# A nanobody against a bacterial YfcL family protein

An asparagine sits amid leucines, an isoleucine and basic residues on a helical face of a bacterial YfcL family protein, offering hydrogen bonds beside a nonpolar patch. This face is the target of the nanobody examined here. All structures and binding effects are predicted by computation, and none is measured.

Target sequence: MTIHEFEHKLLGLIDAMVATATEDELFAGGYLRGHISLAVARAELEGKTLVRDVKSYVLRSLNEAILEGELSEQDEELVQAMWQRLQQQAEA

Starting nanobody: EVKLVESGGGLVQPGGSLRLSCAASGSIFGLDEMGWYRQTPGKQRDLVADIMRSGLTEYGDSVKGRFTISRDNTKNTVYLQMNSLKPEDTAVYYCYGEDDDDVEYWGQGTQVTVSS

The two are predicted to dock like this:
């Protein structure tokens, strides 16, 4: 799976949940959309081609955001849980 | 100079458990990313588990649910609890770290052998 196929699957999953999502799921999905798009753009600029490279950039971007205090403890848990679910669904 | 020192490897029977430790010496501020990779002869190093300073984690697919990574930021130490070990887990396990300037550090490796 290419990084563009991975991104398309992830964003499609986020879009597909909107009709049934809770407020927390809408927040986590929207928050992750930004990080996913940034990670893919970074991977393209640096010549990375692997899904694991995109995953690494998402993890690093989230780490920095958490350390800077962008999210409450509860929102950190929501975002991390959503990220794990999206990865599993996109690679299923 | 940052130095990663692994411990805890060895020989274990299938179904057994091991706990690996890796201490980062020479880093006043600690490492932002710490983790474990493993390598079998003739293959590239594969991600086993990774943990960020924030506590965010990532696991390789073959170890999810069996291995748990943790870190103690006050000791600059990362741990890998390996449960339900299988023969295919046999490898040299390398401690890995990365500082805030994206400088990579690697340990010397510790052998884990899972055999009857």
């Amino acid at each position: 799976m290419t990084i563009h196929e991975f991104e398309h699957k992830l964003l499609g999953l986020i879009d597909a949940m909107v009709a049934t999502a809770t407020e927390d799921e809408l927040f986590a999905g929207g928050y992750l959309r930004g990080h996913i798009s940034l990670a893919v753009a970074r991977a393209e600029l640096e010549g990375k081609t692997l899904v694991r490279d995109v995953k690494s950039y998402v993890l690093r971007s989230l780490n920095e955001a958490i350390l800077e205090g962008e999210l409450s403890e509860q929102d950190e848990e929501l975002v991390q849980a959503m990220w794990q679910r999206l990865q599993q669904q996109a690679e299923a | 100079e940052v130095k990663l020192v692994e411990s805890g490897g060895g020989l274990v029977q299938p179904g057994g458990s091991l706990r690996l430790s890796c201490a980062a010496s020479g880093s006043i501020f600690g490492l932002d990313e710490m983790g474990w990779y493993r390598q079998t002869p003739g293959k590239q190093r594969d991600l086993v588990a990774d943990i960020m300073r924030s506590g965010l984690t990532e696991y390789g697919d073959s170890v999810k649910g069996r291995f748990t990574i943790s870190r103690d930021n006050t000791k600059n130490t990362v741990y890998l609890q390996m449960n339900s070990l299988k023969p295919e887990d046999t490898a040299v396990y390398y401690c890995y770290g990365e500082d805030d300037d994206d400088v990579e550090y690697w340990g010397q490796g510790t052998q884990v052998t899972v055999s009857s």

Numbering is sequential along each chain and follows no antibody scheme. Initially, the nanobody's Asp32 and Ser54 hydrogen-bond to that asparagine, target Asn63, while its Glu33 and Glu98 form salt bridges with target Arg60. Its second binding loop, CDR2, supplies the packing. Each round mutates the incumbent, the best nanobody so far, and is judged against it.

## Round 1: Position 52

Mutating methionine 52 to phenylalanine leaves predicted affinity about the same. Both side chains lie against target Leu59, Arg60 and Asn63, suggesting that this CDR2 position accepts either a flexible chain or a ring. Nanobody Glu58 also gains contact with target Leu59, but the starting design remains the incumbent.

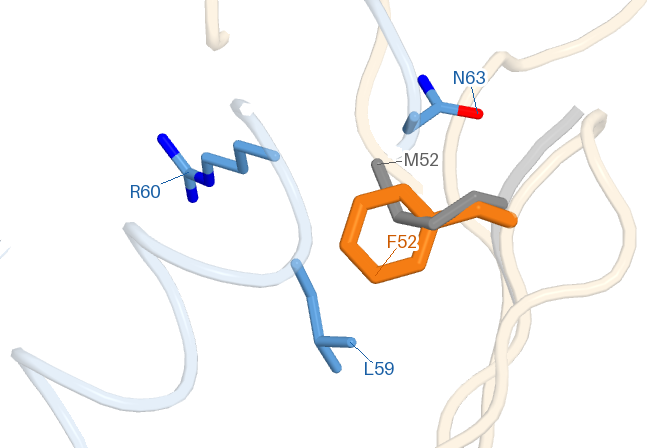
Methionine 52 to phenylalanine beside target Leu59, Arg60 and Asn63, with the old side chain gray, the new one orange and target residues blue. Throughout, dashed lines are the polar contacts of just the one model drawn; the description keeps to bonds found in a majority of the models.

## Round 2: Positions 32 and 54

Aspartate 32 to threonine with serine 54 to proline is predicted to destabilize the complex greatly. Both original residues hydrogen-bond to target Asn63, Ser54 through its backbone as well as its side chain. Proline lacks a backbone NH and restricts loop shape, which may matter here. However, the variant has no reliable pose, and the mutations cannot be separated. Both are discarded.

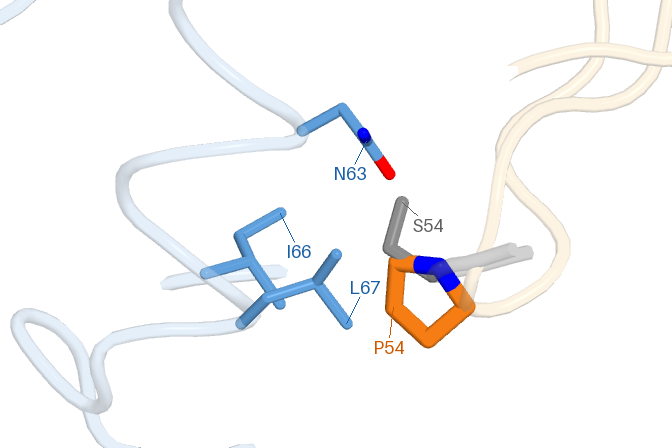
Serine 54 to proline, overlaid on the incumbent's pose near target Asn63, Ile66 and Leu67.

## Round 3: Position 56

With leucine 56 to arginine, predicted binding is far weaker. The leucine, in CDR2, nestles among target Leu59, Leu62, Asn63, Ile66 and Gln80. No dependable arrangement emerges for the mutant, but a long, charged side chain plausibly fits this largely nonpolar hollow poorly. Leucine stays.

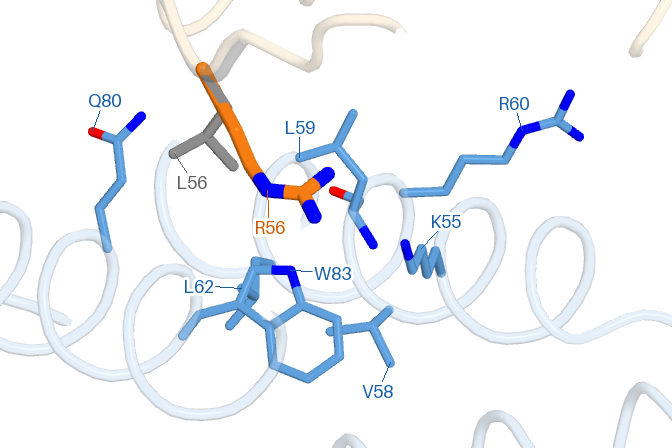
Leucine 56 to arginine, overlaid on the incumbent's pose near target Leu59, Leu62, Gln80 and Trp83.

## Round 4: Position 54

Serine 54 to alanine is about equal by the score. Alanine gives up the hydroxyl's hydrogen bond to target Asn63 but retains the backbone bond and the packing against Asn63, Ile66 and Leu67. The hydroxyl therefore seems dispensable. The incumbent is unchanged.

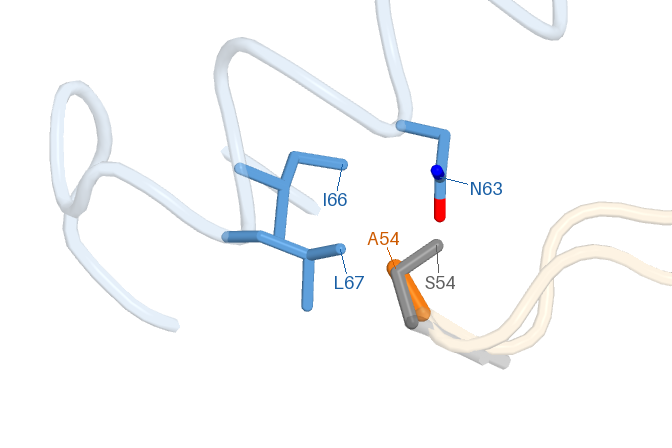
Serine 54 to alanine beside target Asn63, Ile66 and Leu67.

## Round 5: Position 58

Glutamate 58 to leucine is predicted to stabilize the complex greatly. The CDR2 glutamate only grazes the target, whereas leucine rests against target Lys55 and Ser56. Framework Leu47 also gains packing on target Arg52, although nanobody Lys64 now approaches the like-charged target Lys55.

Lysine has a hydrocarbon stem beneath its charged tip. Covering such surface probably pays better than bringing a carboxylate nearby without a salt bridge. This variant becomes the incumbent.

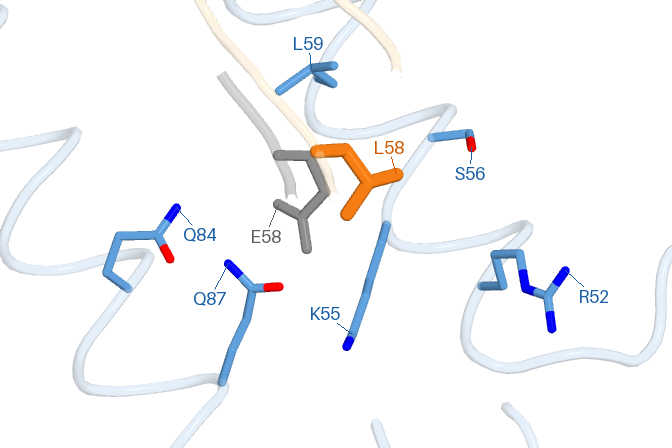
Glutamate 58 to leucine near target Arg52, Lys55, Ser56 and Leu59.

## Round 6: Positions 52 and 54

Methionine 52 to phenylalanine and serine 54 to alanine together give higher predicted affinity. Both positions keep their packing partners, and position 54 again loses its hydroxyl bond. Nanobody Arg53 gains a backbone hydrogen bond to target Asn63, and a like-charge approach between nanobody Asp61 and target Glu91 disappears.

Each mutation was neutral alone in the starting design, so the gain may depend on their pairing or on Leu58. Both are carried forward.

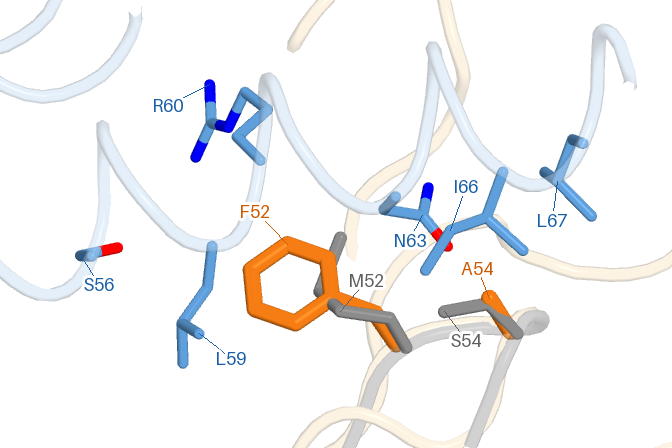
Serine 54 to alanine and methionine 52 to phenylalanine beside target Leu59, Arg60, Asn63, Ile66 and Leu67.

## Round 7: Positions 57, 98 and 100

The combination of threonine 57 to isoleucine, glutamate 98 to arginine and aspartate 100 to lysine is superior by the score. Position 57 still only brushes target Leu59, and position 100 has no persistent contact. In CDR3, position 98 trades its salt bridge with target Arg60 for packing against that residue, despite the like charges.

Arginines can stack their flat guanidinium groups, but the contacts do not clearly explain the gain, and no single mutation can claim it. All three enter the incumbent.

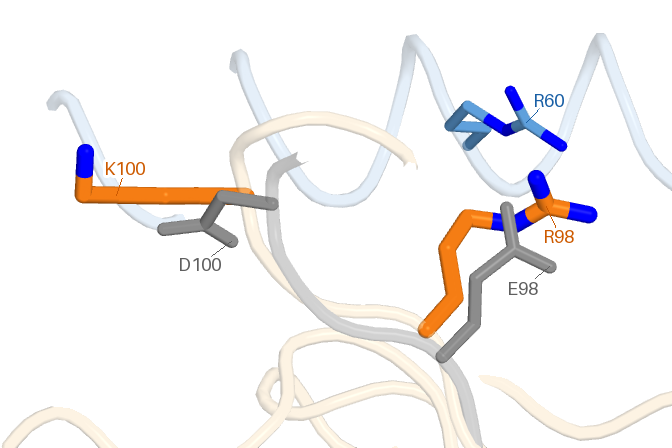
Glutamate 98 to arginine and aspartate 100 to lysine, shown with target Arg60.

## Round 8: Position 52

Returning phenylalanine 52 to methionine has little effect on predicted binding. Packing on target Leu59, Arg60 and Asn63 persists. At Arg60, nanobody Tyr96 gains a hydrogen bond while nanobody Asp102 loses a salt bridge. As in round 1, the two side chains appear interchangeable, and the incumbent keeps phenylalanine.

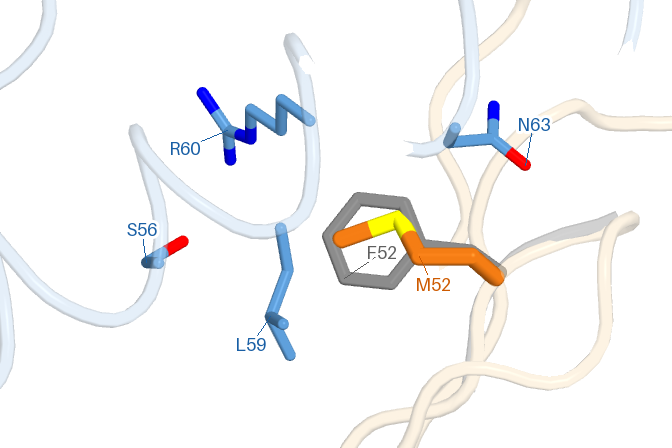
Phenylalanine 52 to methionine beside target Ser56, Leu59, Arg60 and Asn63.

## Round 9: Positions 57 and 58

Isoleucine 57 to valine with leucine 58 to tryptophan leaves the predicted stability of the complex essentially unchanged. Position 57 remains peripheral. Tryptophan reaches beyond target Lys55 and Ser56 to Arg52 and Leu59, but nanobody Leu47 loses its contact with Arg52. The larger side chain may simply exchange one patch of packing for another. Neither mutation is kept.

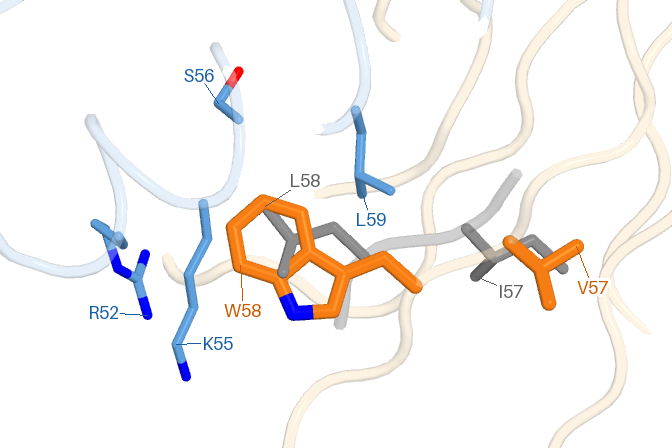
Leucine 58 to tryptophan and isoleucine 57 to valine near target Arg52, Lys55, Ser56 and Leu59.

## Round 10: Positions 52 and 98

Predicted affinity is lower with phenylalanine 52 to tyrosine and arginine 98 to glutamate. Tyrosine preserves the ring's packing and adds a hydrogen bond to the backbone of target Ser56, while glutamate restores the salt bridge with target Arg60. These attractive contacts do not explain the decline, though polar groups must shed water to pair and may not recover that cost. The incumbent stands.

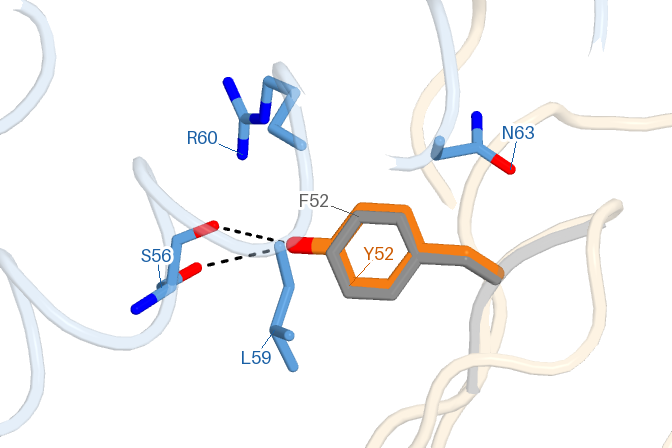
Phenylalanine 52 to tyrosine beside target Ser56, Leu59, Arg60 and Asn63.

## Round 11: Position 102

Aspartate 102 to glutamate makes no appreciable difference by the score. The CDR3 aspartate forms salt bridges with target Arg42 and Arg60, whereas the longer glutamate lies near the acidic target Glu46 and Glu64. That this exchange is tolerated suggests the bridges contribute little overall. Aspartate is retained.

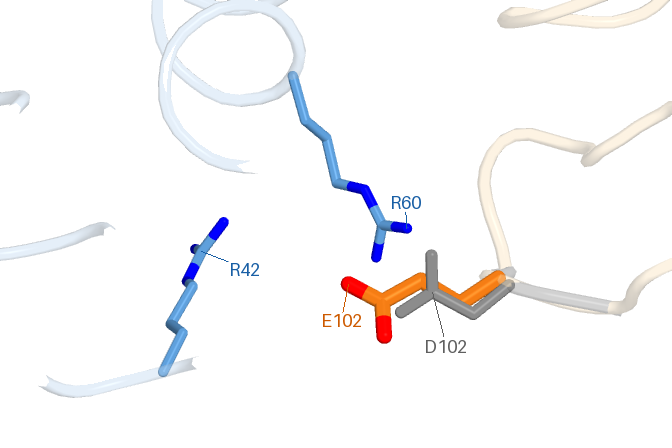
Aspartate 102 to glutamate, shown with target Arg42 and Arg60.

## Round 12: Positions 32 and 56

Aspartate 32 to leucine plus leucine 56 to phenylalanine makes predicted binding much weaker. In CDR1, Asp32 by now scarcely reaches target Asn63; its replacement forms a backbone hydrogen bond there and contacts target Glu64. Phe56, however, loses contact with Asn63, and nanobody Ala54 no longer meets target Leu67. At target Arg60, a Tyr96 hydrogen bond replaces the Asp102 salt bridge.

The ring may displace CDR2, although position 32 could share the blame. The pair is dropped.

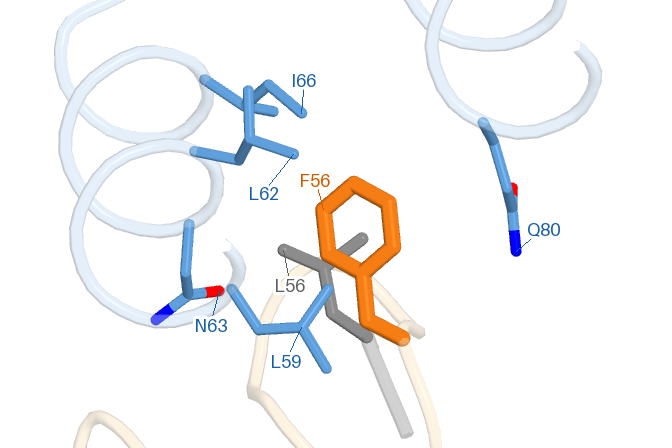
Leucine 56 to phenylalanine among target Leu59, Leu62, Asn63, Ile66 and Gln80.

## Round 13: Positions 52, 54 and 56

A variant with phenylalanine 52 to isoleucine, alanine 54 to arginine and leucine 56 to threonine is far inferior by the score. The original residues together cover the target helix from Leu59 to Leu67, and their replacements yield no trustworthy pose. Threonine may underfill the hollow and arginine may crowd its edge, but individual effects are unresolved. None is adopted.

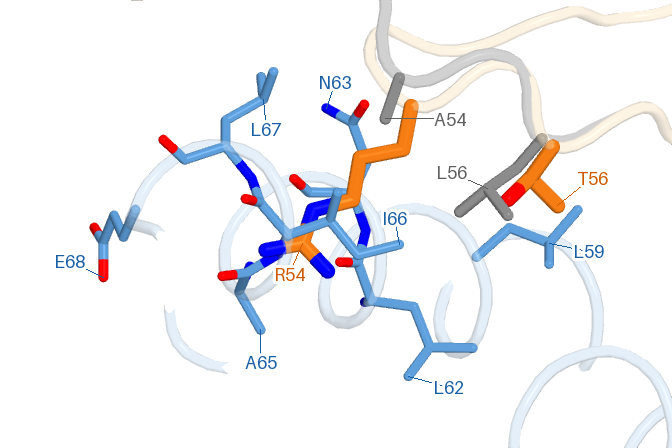
Alanine 54 to arginine and leucine 56 to threonine, overlaid on the incumbent's pose near target Leu59, Leu62, Asn63, Ile66 and Leu67.

## Round 14: Positions 30, 52 and 98

Together, glycine 30 to serine, phenylalanine 52 to methionine and arginine 98 to isoleucine are predicted to destabilize the complex. Position 30 makes no lasting contact either way, and methionine preserves the packing at 52. Ile98 hardly reaches target Arg60, which also loses its bridge to nanobody Asp102. Since methionine alone was neutral, position 98 is a reasonable suspect, though serine could alter the shape of CDR1. The incumbent remains.

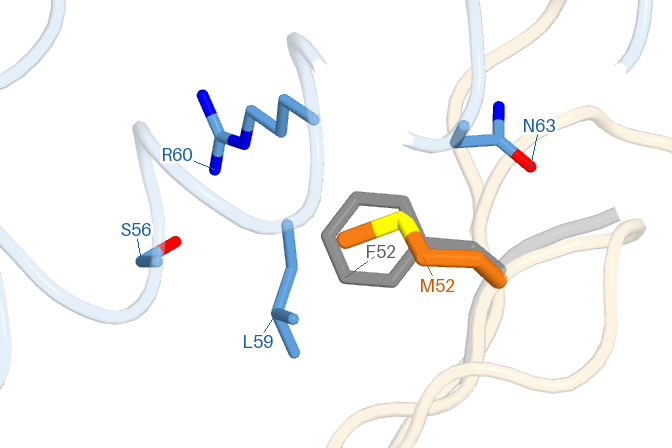
Phenylalanine 52 to methionine near target Ser56, Leu59, Arg60 and Asn63.

## Round 15: Positions 52, 57 and 98

Reverting phenylalanine 52 to methionine, isoleucine 57 to threonine and arginine 98 to glutamate lowers predicted affinity. Contacts at 52 and 57 change little, and nanobody Lys64 comes near the like-charged target Lys55. Glu98 again bridges to target Arg60, without a net benefit. With rounds 10 and 14, this hints that Arg98 is useful, although it is never changed alone. The reversions are set aside.

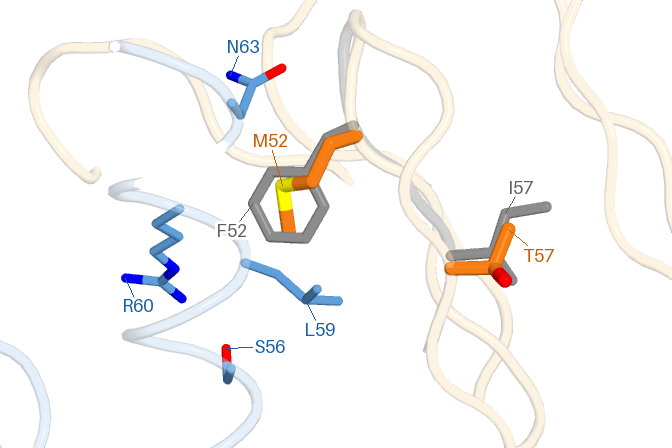
Phenylalanine 52 to methionine and isoleucine 57 to threonine near target Ser56, Leu59, Arg60 and Asn63.

## Round 16: Positions 56 and 102

For leucine 56 to tyrosine with aspartate 102 to glycine, predicted affinity is much lower. Like phenylalanine, Tyr56 stays in the hollow but loses target Asn63. Glycine forfeits the salt bridges with target Arg42 and Arg60. Because losing those bridges was tolerated in round 11, tyrosine seems the likelier cause, though glycine may also loosen CDR3. Both are rejected.

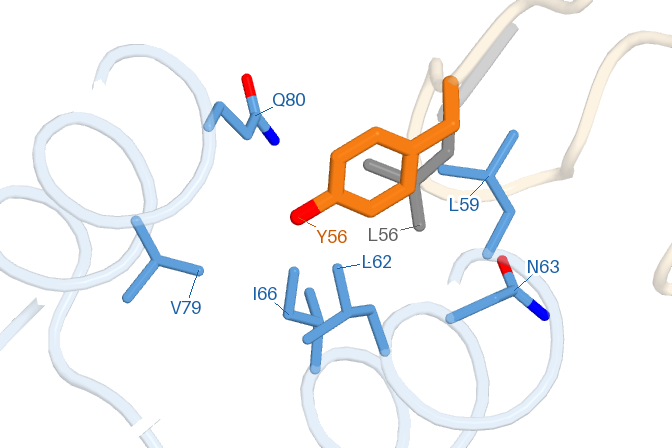
Leucine 56 to tyrosine among target Leu59, Leu62, Asn63, Ile66 and Gln80.

## Round 17: Positions 53, 56 and 98

Arginine 53 to serine, leucine 56 to tyrosine and arginine 98 to lysine are jointly predicted to destabilize the complex severely. Ser53 hydrogen-bonds to target Asn63 in place of the earlier backbone bond, and neither it nor nanobody Ala54 packs against target Leu67. Tyr56 again misses Asn63. Lys98 keeps the like charge near target Arg60 without the packing, and the Asp102 bridge to Arg60 disappears. Any of these losses could contribute, and the incumbent is kept.

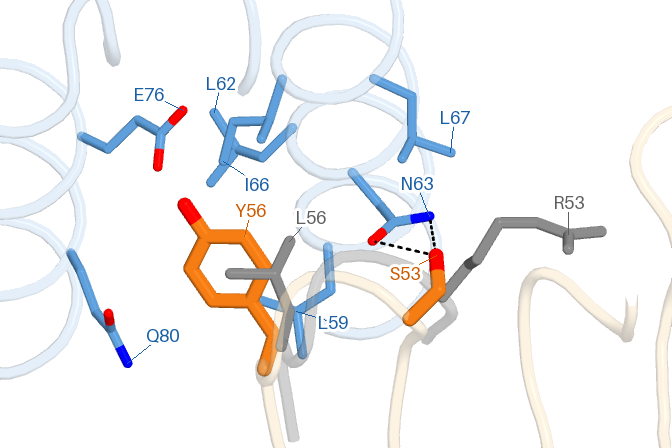
Leucine 56 to tyrosine and arginine 53 to serine near target Leu59, Leu62, Asn63, Ile66 and Leu67.

## Round 18: Positions 52, 54 and 56

Predicted binding is far weaker with phenylalanine 52 to tyrosine, alanine 54 to arginine and leucine 56 to phenylalanine. Tyr52 hydrogen-bonds to the backbone of target Ser56, and Arg54 gains a salt bridge with target Glu76. Yet neither Arg54 nor Phe56 packs against target Asn63. Nanobody Arg53 loses its backbone bond to that residue, and Asp102 its bridge to target Arg60. The added polar contacts apparently cannot offset a poorer fit around the asparagine, and the variant is discarded.

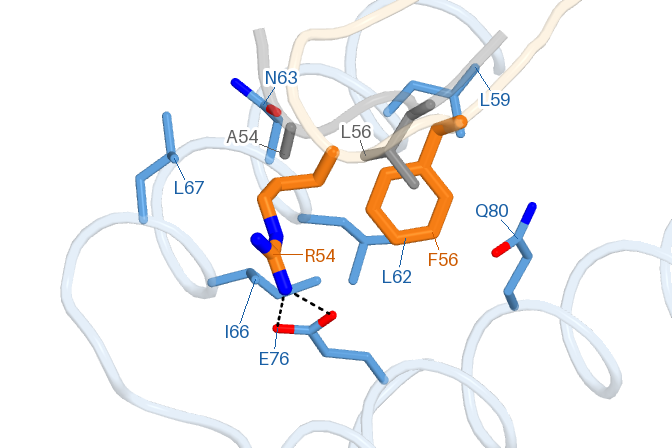
Leucine 56 to phenylalanine and alanine 54 to arginine near target Leu59, Asn63, Ile66, Leu67 and Glu76.

## The resulting design

The best design is the incumbent from round 7, carrying Phe52, Ala54, Ile57, Leu58, Arg98 and Lys100. It is far superior to the start by the score, and its interface is predicted with confidence. That interface includes the framework, where nanobody Asp46 forms a salt bridge with target Arg52 and Leu47 packs against it.

Final nanobody: EVKLVESGGGLVQPGGSLRLSCAASGSIFGLDEMGWYRQTPGKQRDLVADIFRAGLILYGDSVKGRFTISRDNTKNTVYLQMNSLKPEDTAVYYCYGRDKDDVEYWGQGTQVTVSS

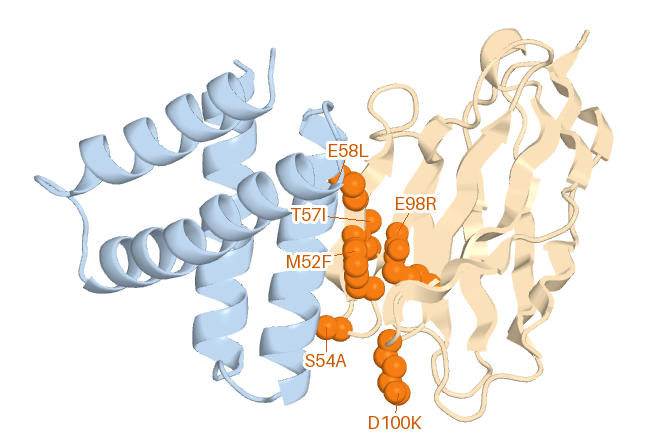
The whole final complex, with the target pale blue, the nanobody pale orange and side chains that differ from the start as orange spheres.

## What the target wants

The predictions favor a closely fitted CDR2 around target Asn63, with backbone hydrogen bonds from nanobody positions 53 and 54. Position 54 suits a small residue, alanine or serine, and position 52 takes phenylalanine or methionine. Position 56 favors leucine in the hollow lined by target Leu59, Leu62 and Ile66. At position 58, a nonpolar side chain against target Lys55 and Ser56 gives the clearest single gain, with leucine sufficient and tryptophan tolerated. More tentatively, arginine is favored at position 98, against target Arg60.

The same predictions argue against arginine at 56 and, from combined mutations only, against aromatic residues or threonine there and proline or arginine at 54. They also caution against choosing residues by charge alone, since close packing appears to count for more on this surface than added salt bridges.